The target is an ArsR family transcriptional regulator from Pseudomonadota. Its binding site is a largely helical surface that joins an early stretch of the chain to a later one, with a nonpolar middle and polar groups around the rim.

Target sequence: MASADIAFDDAARCLAELGHPHRLQIFQLLIRAGDTGLAVGEIQRQLGIPKSTLAHHLAQLLAAGLMTQEREGRVQRCRIAAARASAFINFFVTGCEGLPGIEHLPV

Starting binder, a 65-residue minibinder: SIPLERISRLALEIAAGLHREGEHGAAEAFERLAQIAKEAAEEPDTEEGRRRRRREVLQTLLNLQ

Backbone model:
Amino acid sequence: MASADIAFDDAARCLAELGHPHRLQIFQLLIRAGDTGLAVGEIQRQLGIPKSTLAHHLAQLLAAGLMTQEREGRVQRCRIAAARASAFINFFVTGCEGLPGIEHLPV
Amino acid sequence: SIPLERISRLALEIAAGLHREGEHGAAEAFERLAQIAKEAAEEPDTEEGRRRRRREVLQTLLNLQ
């Protein structure tokens, strides 16, 4: 399987998942939050959607590798998957997996 | 470049679907992504061009002006 085909399939999956208003908004929030991330409750309050609806969208972003979710005490914290997000952005620049050096996204 | 043309077309198809759903702001973001990929396929590959397009992709995704 050619490397360019794998990169396109990954980029296409990321693009398709971001093609939903709530998932795009979640992605935007996580980029702005950087390494700190956001607790699930904080995301819910900002989106104003039911918890079960949010859980569905978070699961889809997680499966696409666009975010991580980790337990911190009593809360679940979501963070941007910086390497995958950088690779996705760099695909639009080069048509292949991105170079290192965009992992700390500008704020 | 074939991958950039393919992702540009996909972004336009996603944008069309978003327009049909009434999500015009998100649709416009995907149209801008499609244009950025098209320009990347057509322009010389320079470090300055790569930095500019990365910034444009990020601005589009973050809805920055």
């Amino acid at each position: 399987m050619a490397s360019a085909d794998i990169a396109f399939d990954d980029a296409a999956r990321c693009l398709a998942e971001l093609g939903h208003p709530h998932r795009l908004q979640i992605f935007q929030l996580l980029i702005r939050a950087g390494d700190t991330g956001l607790a699930v409750g904080e995301i819910q309050r900002q989106l104003g959607i039911p918890k079960s609806t949010l859980a569905h969208h978070l699961a889809q972003l997680l499966a696409a590798g666009l975010m991580t979710q980790e337990r911190e005490g009593r809360v679940q914290r979501c963070r941007i998957a910086a390497a995958r997000a950088s690779a996705f952005i760099n695909f639009f620049v080069t048509g292949c997996e991105g170079l290192p050096g965009i992992e700390h996204l500008p704020v | 470049s074939i991958p950039l043309e393919r992702i540009s077309r996909l972004a336009l198809e996603i944008a069309a679907g978003l327009h049909r759903e009434g999500e015009h702001g998100a649709a416009e973001a995907f149209e801008r992504l499609a244009q950025i990929a098209k320009e990347a396929a057509e322009e010389p590959d320079t470090e300055e061009g790569r930095r500019r397009r990365r910034r444009e992709v990020l601005q589009t995704l973050l809805n920055l002006q």

The binder's first helix laid I7, L10 and I14 against target L15, while P3 and L4 covered the region around target F91 to G95. From the second helix, F30 met target L15, L18 and G19, and L33 and A37 met target F92. The third helix reached from target V93 to Q28 and R32. Each step made one edit to the binder and was judged against the best design so far. All structures and binding effects here were computed, and experiments would be needed to confirm them.

The first step, R6→E, was predicted to impair binding. In the first helix, the arginine had formed a salt bridge with target D5 and rested against target F8. Glutamate kept the F8 contact but lost the bridge, and binder P3 parted from target F91. Replacing an attractive charge pair with two acids was the likely cost.

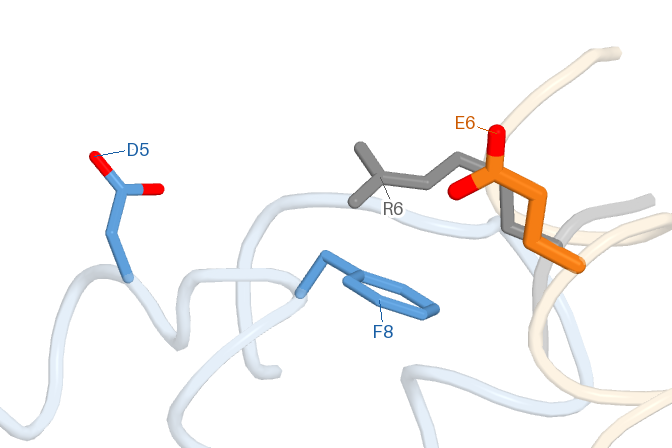
R6→E beside target D5 and F8, with the old side chain in gray, the new one in orange and target residues in blue. In every panel, a dashed line is a polar contact in that particular model; a bond that most other predictions lack is treated as absent in the text.

With R53→V, computed binding went down. This third-helix arginine had only grazed target V93, whereas valine settled against both F92 and V93. Nearby, binder L4 gained target F91, but binder P3 lost target G95 and binder I7 lost target F92. The new nonpolar contact may have come at the expense of the first helix's fit.

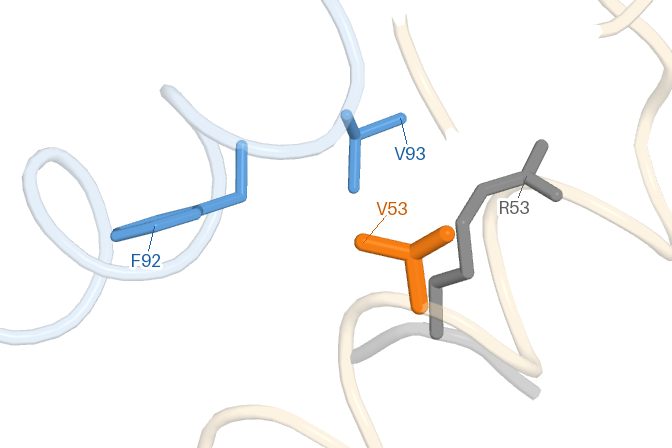
R53→V with target F92 and V93.

Predicted binding was much weaker after L33→R. The leucine, in the second helix, had lain against the ring of target F92. The variant could not be placed reliably on the target, so its contacts were unknown, but a long, charged side chain was probably hard to accommodate beside this nonpolar patch.

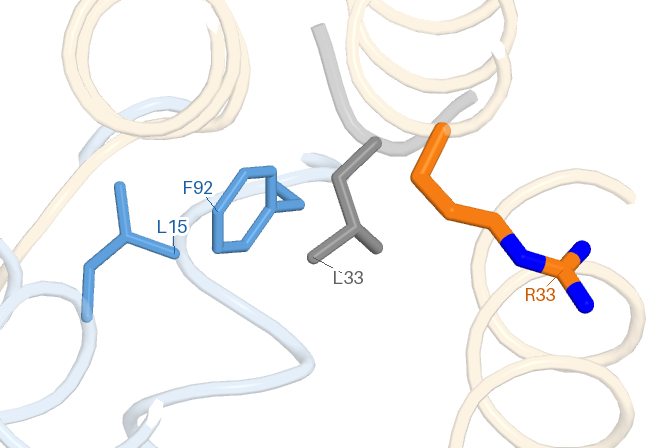
L33→R near target L15 and F92, with the variant laid onto the earlier design's pose.

L61→Q was also predicted to bind far worse. In the third helix, L61 had made a backbone hydrogen bond to target Q28, and with glutamine no dependable arrangement of the complex emerged. Since glutamine has the same backbone groups, that bond alone did not explain the result. More plausibly, a polar amide suited the nonpolar surroundings poorly.

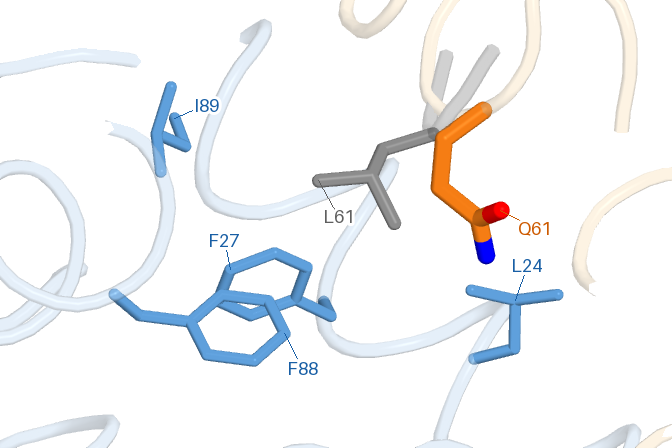
L61→Q near target L24, F27, F88 and I89, with the variant superimposed on the earlier design's pose.

The next step, I36→V, gave what was expected to be a weaker binder. At this second-helix position, both side chains only brushed target F92. Neighboring binder A37 lost its contact with F92, while binder R53 gained one with target V93. Removing a single carbon may have mattered indirectly, through the seating of the helix.

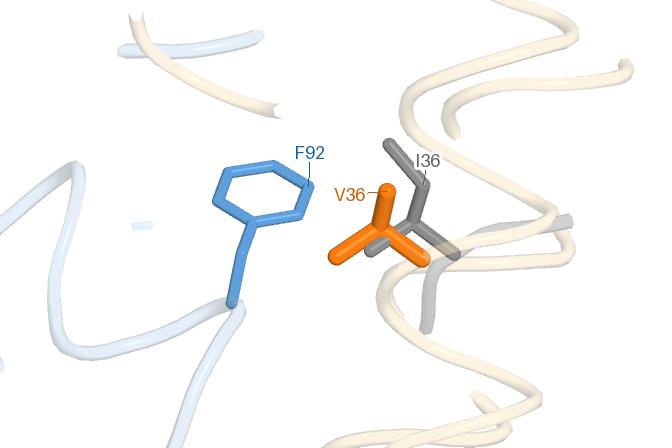
I36→V beside target F92.

At the same position, I36→M sent computed binding sharply down. Methionine found no lasting contact with the target. Farther away, binder P3 lost target F91 and binder L62 lost its packing against target R32, although binder I14 gained target G19. Together with valine, this suggested that isoleucine's particular shape helped position other interface residues, though the contacts left the size of the loss unexplained.

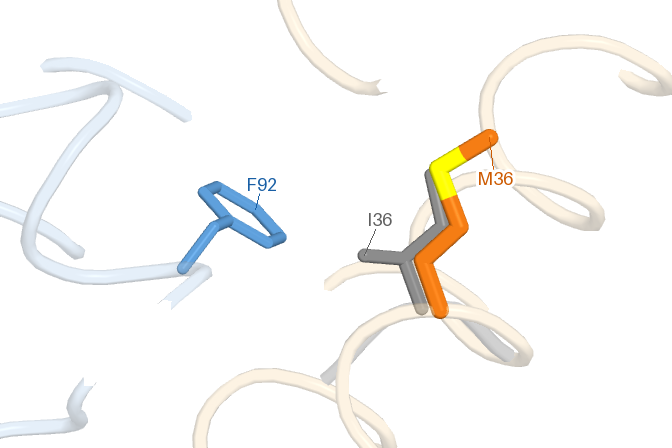
I36→M beside target F92.

R6→M was predicted to impair binding severely. Methionine stayed against target F8 but could not pair with target D5. Binder P3 also lost target F91 and G95, while binder R53 gained target V93. Both replacements of R6 had thus kept the aromatic contact and given up the salt bridge, pointing to the positive charge as the valuable feature. Why methionine fared worse than glutamate was unclear.

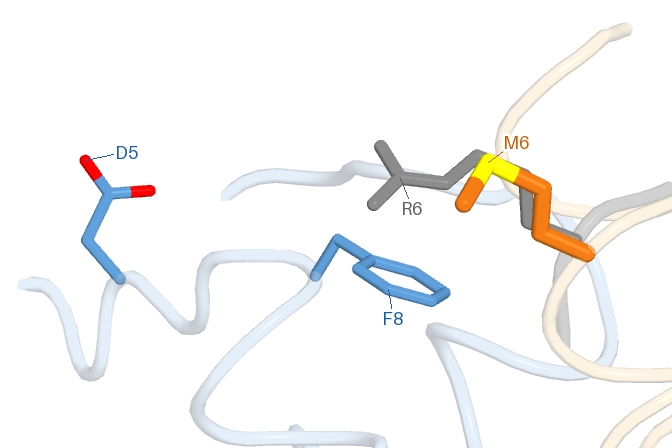
R6→M with target D5 and F8.

After V57→I, predicted binding was weaker. The third-helix valine had sat against target I89 and F92, and isoleucine touched the same residues, with no change elsewhere. The contacts did not explain the decline, although an extra carbon could have crowded an already snug fit.

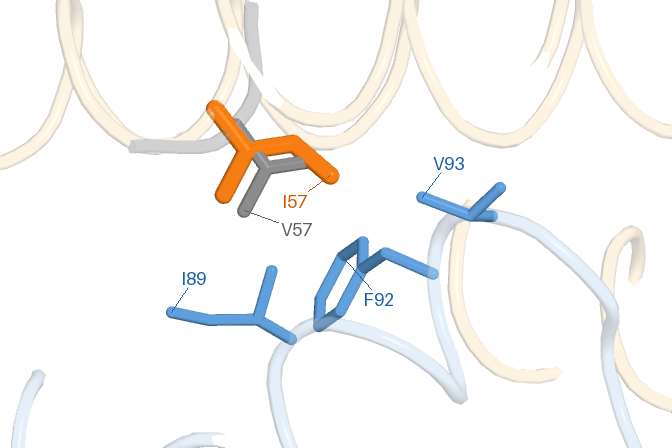
V57→I among target I89, F92 and V93.

The L4→P variant was expected to be a much weaker binder. Near the start of the first helix, leucine had covered target F92, T94 and G95, and proline held none of them. Binder P3 lost target F91 and G95, and binder I7 lost target A11. New contacts from binder I2 and R54 evidently did not compensate. Proline's short, rigid ring probably lacked the reach needed here.

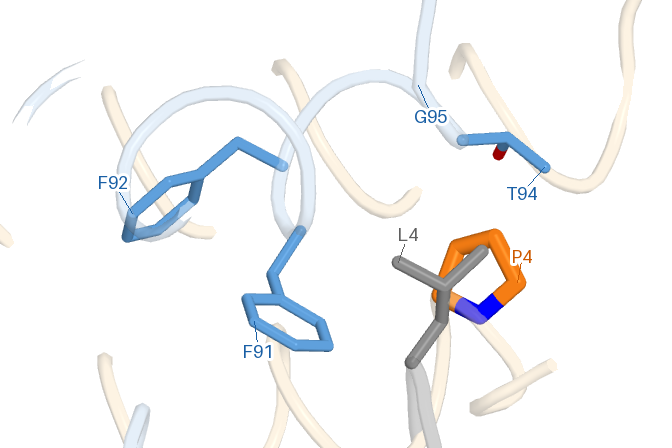
L4→P with target F91, F92, T94 and G95.

E23→D left computed binding about the same. Glutamate and the shorter aspartate both touched target P21 from the loop after the binder's first helix, and binder R53 picked up target V93. The length of this acid seemed to matter little. As with the preceding steps, the edit was set aside, and the starting sequence remained the best design so far.

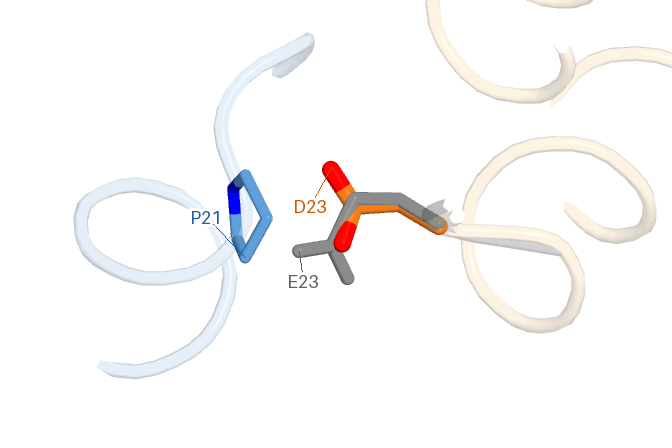
E23→D beside target P21.

G17→R was predicted to improve binding. Glycine, late in the first helix, had made no persistent contact with the target. Arginine reached across to form a hydrogen bond with the backbone of target G19, and binder R53 came to rest on target V93. Loop residues such as G19 often leave a carbonyl available, which a long hydrogen-bond donor was probably well placed to use. The edit was carried forward.

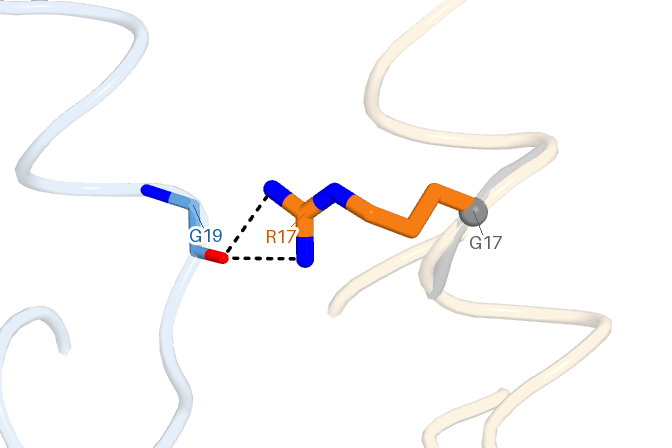
G17→R beside target G19.

On that new background, L62→E made predicted binding far weaker. Near the end of the third helix, leucine had nestled against target Q28, I31 and R32, with a backbone hydrogen bond to R32. Glutamate had backbone hydrogen bonds to both Q28 and R32, but packed only against I31. Contacts shifted elsewhere too, and binder L61 lost its bond to target Q28. Despite the nearby positive charge, this spot appeared to favor nonpolar coverage over an acid.

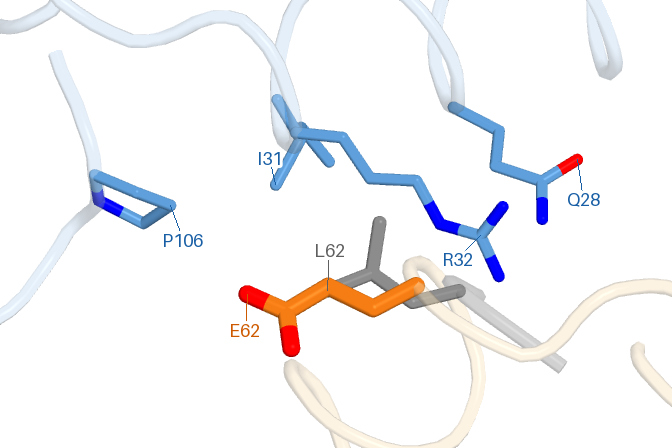
L62→E with target Q28, I31, R32 and P106.

The L33→G variant was predicted to bind about as well as the best design so far, and was not retained. Glycine kept only a trace of leucine's contact with target F92. Binder L4 and R54 gained contacts around target V93, while binder P3 and I7 gave up some of theirs. Leucine's packing therefore looked dispensable, and the earlier penalty for arginine more likely reflected the charge and bulk it introduced.

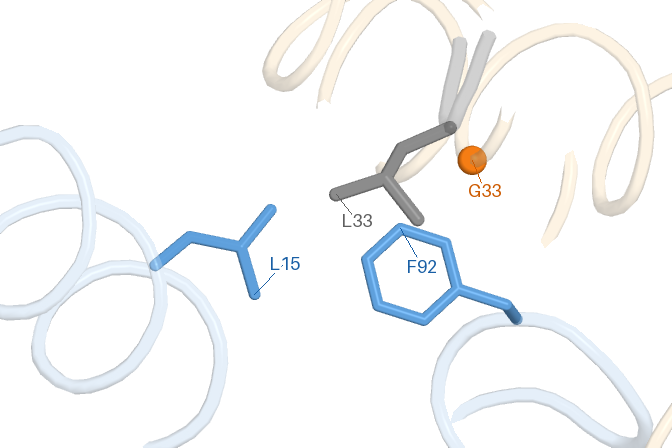
L33→G near target L15 and F92.

Computed binding fell with L58→R. In the best design so far, this third-helix leucine lay against target I31, whereas arginine found no stable partner. Binder L18 also lost target G19, and binder L62 no longer packed against target Q28. A charged group was presumably a poor substitute for hydrocarbon facing an isoleucine.

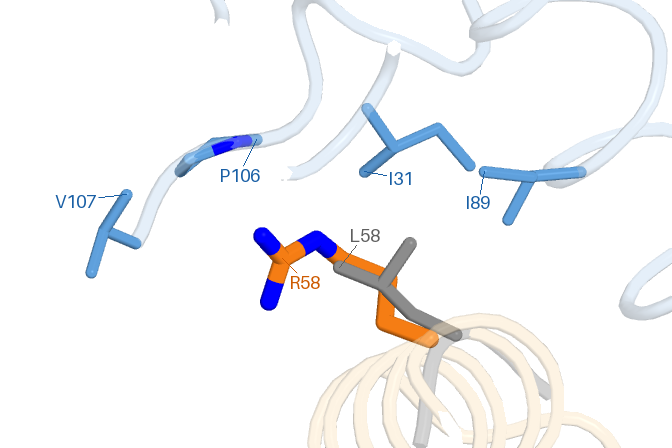
L58→R with target I31, I89, P106 and V107.

With A26→V, predicted binding was stronger. Alanine, in the second helix, had scarcely reached target L24. Valine engaged both P21 and L24, and binder L61 gained a contact with target F27. The two added methyl groups seemed to fill spare room against a nonpolar surface. This edit joined G17→R in the best design so far.

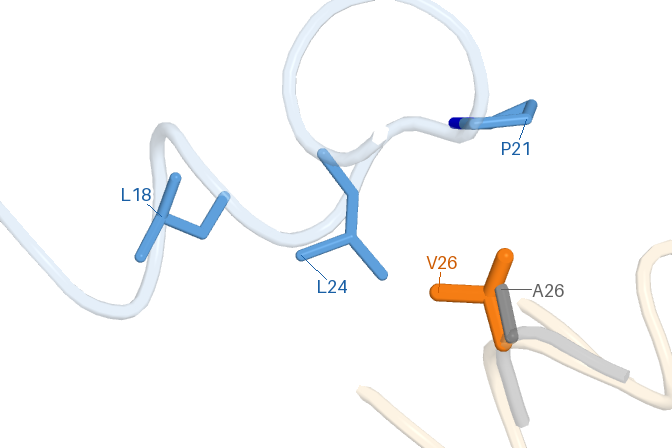
A26→V among target L18, P21 and L24.

L4→P, now made alongside those two edits, was predicted to bind worse. Leucine's contacts with target F92, T94 and G95 dwindled to a light touch on G95. Among other shifts, binder A40 lost target V93 and binder L61 lost target F27. The penalty was smaller than before, but both backgrounds suggested a need for leucine's reach, and leucine stayed.

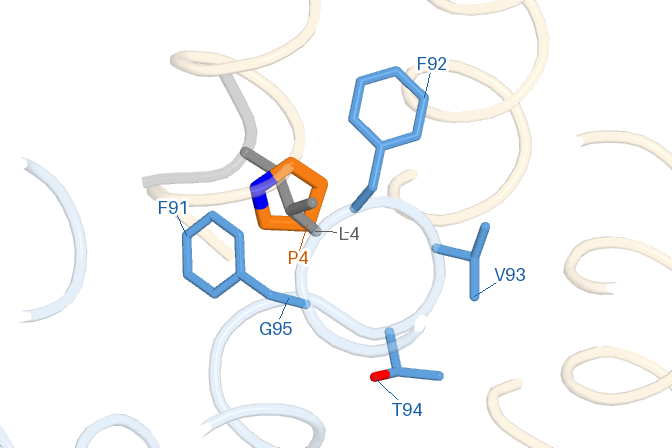
L4→P with target F91, F92, V93, T94 and G95.

L10→F made no appreciable difference to predicted binding. Leucine had contacted target A12 and L15 from the first helix, while phenylalanine contacted A12 and A16. One nonpolar contact apparently stood in for another, with the small target alanines leaving room for the ring. The edit was not kept.

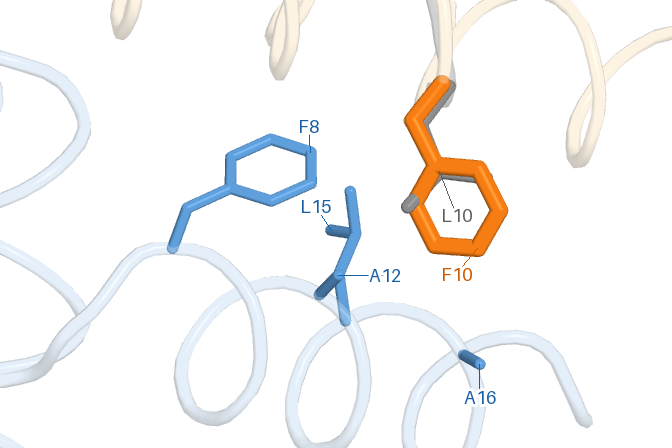
L10→F with target F8, A12, L15 and A16.

Computed binding went up with L64→A. In the binder's tail, leucine had made only glancing contact with target R32. Alanine formed a backbone hydrogen bond to target Q28, and binder P3, L4 and L58 gained contacts with target F91, V93 and I89, respectively. A methyl group cannot make such a bond itself, so the smaller side chain may have let the main chain approach more closely. The edit was carried forward.

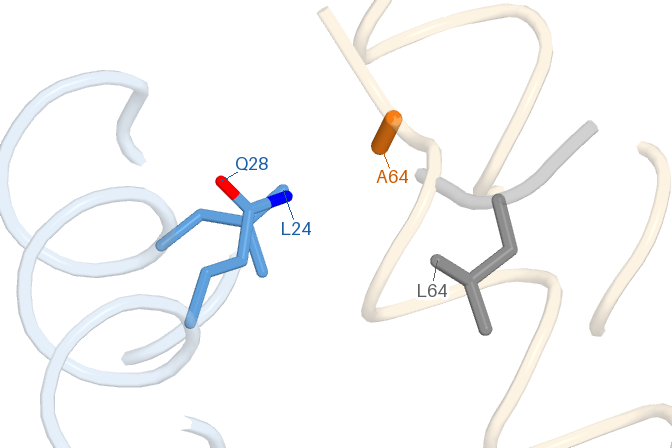
L64→A near target L24 and Q28, with the old binder laid onto the new pose.

After R17→H, predicted binding was essentially unchanged, and arginine was retained. Histidine lost the hydrogen bond to target G19 and made no consistent contact in its place, while binder R50 lost target V93. This cast doubt on the bond as the reason arginine had helped. Both residues favor a helix more than glycine does, so a steadier first helix would fit both results.

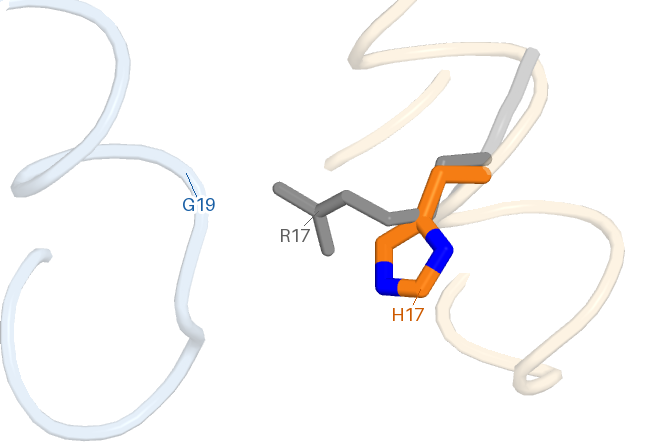
R17→H beside target G19.

The best design overall carried G17→R/A26→V/L64→A. It was expected to be a much stronger binder than the starting design, and its interface was modelled with confidence.

Final sequence: SIPLERISRLALEIAARLHREGEHGVAEAFERLAQIAKEAAEEPDTEEGRRRRRREVLQTLLNAQ

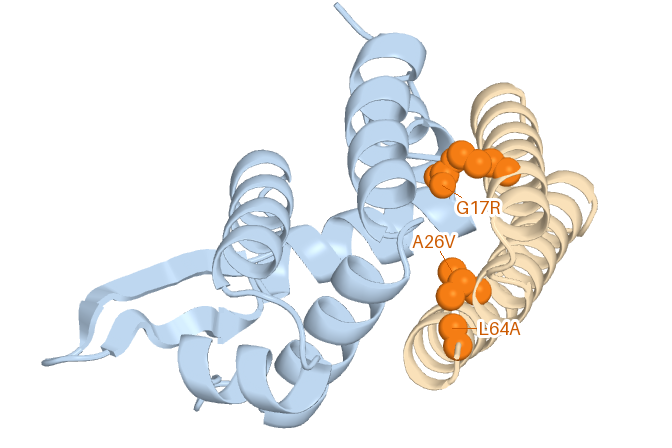
The whole final complex, with the target in pale blue, the binder in pale orange and the side chains changed by G17→R/A26→V/L64→A as orange spheres.

For this target, the predictions favored a broad, closely fitted nonpolar face. Binder L4 covered target F92 to G95, binder V57 and L58 met target I89, and binder L61 and L62 lay along the target helix bearing F27, Q28 and I31. Valine at binder position 26 extended that face to target P21 and L24. Binder I7, I14 and F30 surrounded target L15, although no edit tested them. Shape counted as well, with valine preferred to isoleucine at binder position 57, and isoleucine to valine or methionine at 36.

At the rim, the predictions favored a positive charge at binder position 6 opposite target D5, arginine or histidine over glycine at 17, and a small residue at 64, where the backbone could bond to target Q28. Binder position 10 tolerated phenylalanine, 23 aspartate and 33 glycine. The changes to avoid, by the same predictions, were proline at binder position 4, loss of the salt bridge at 6, valine in place of arginine at 53, and charged or polar side chains in place of the leucines at 33, 58, 61 and 62.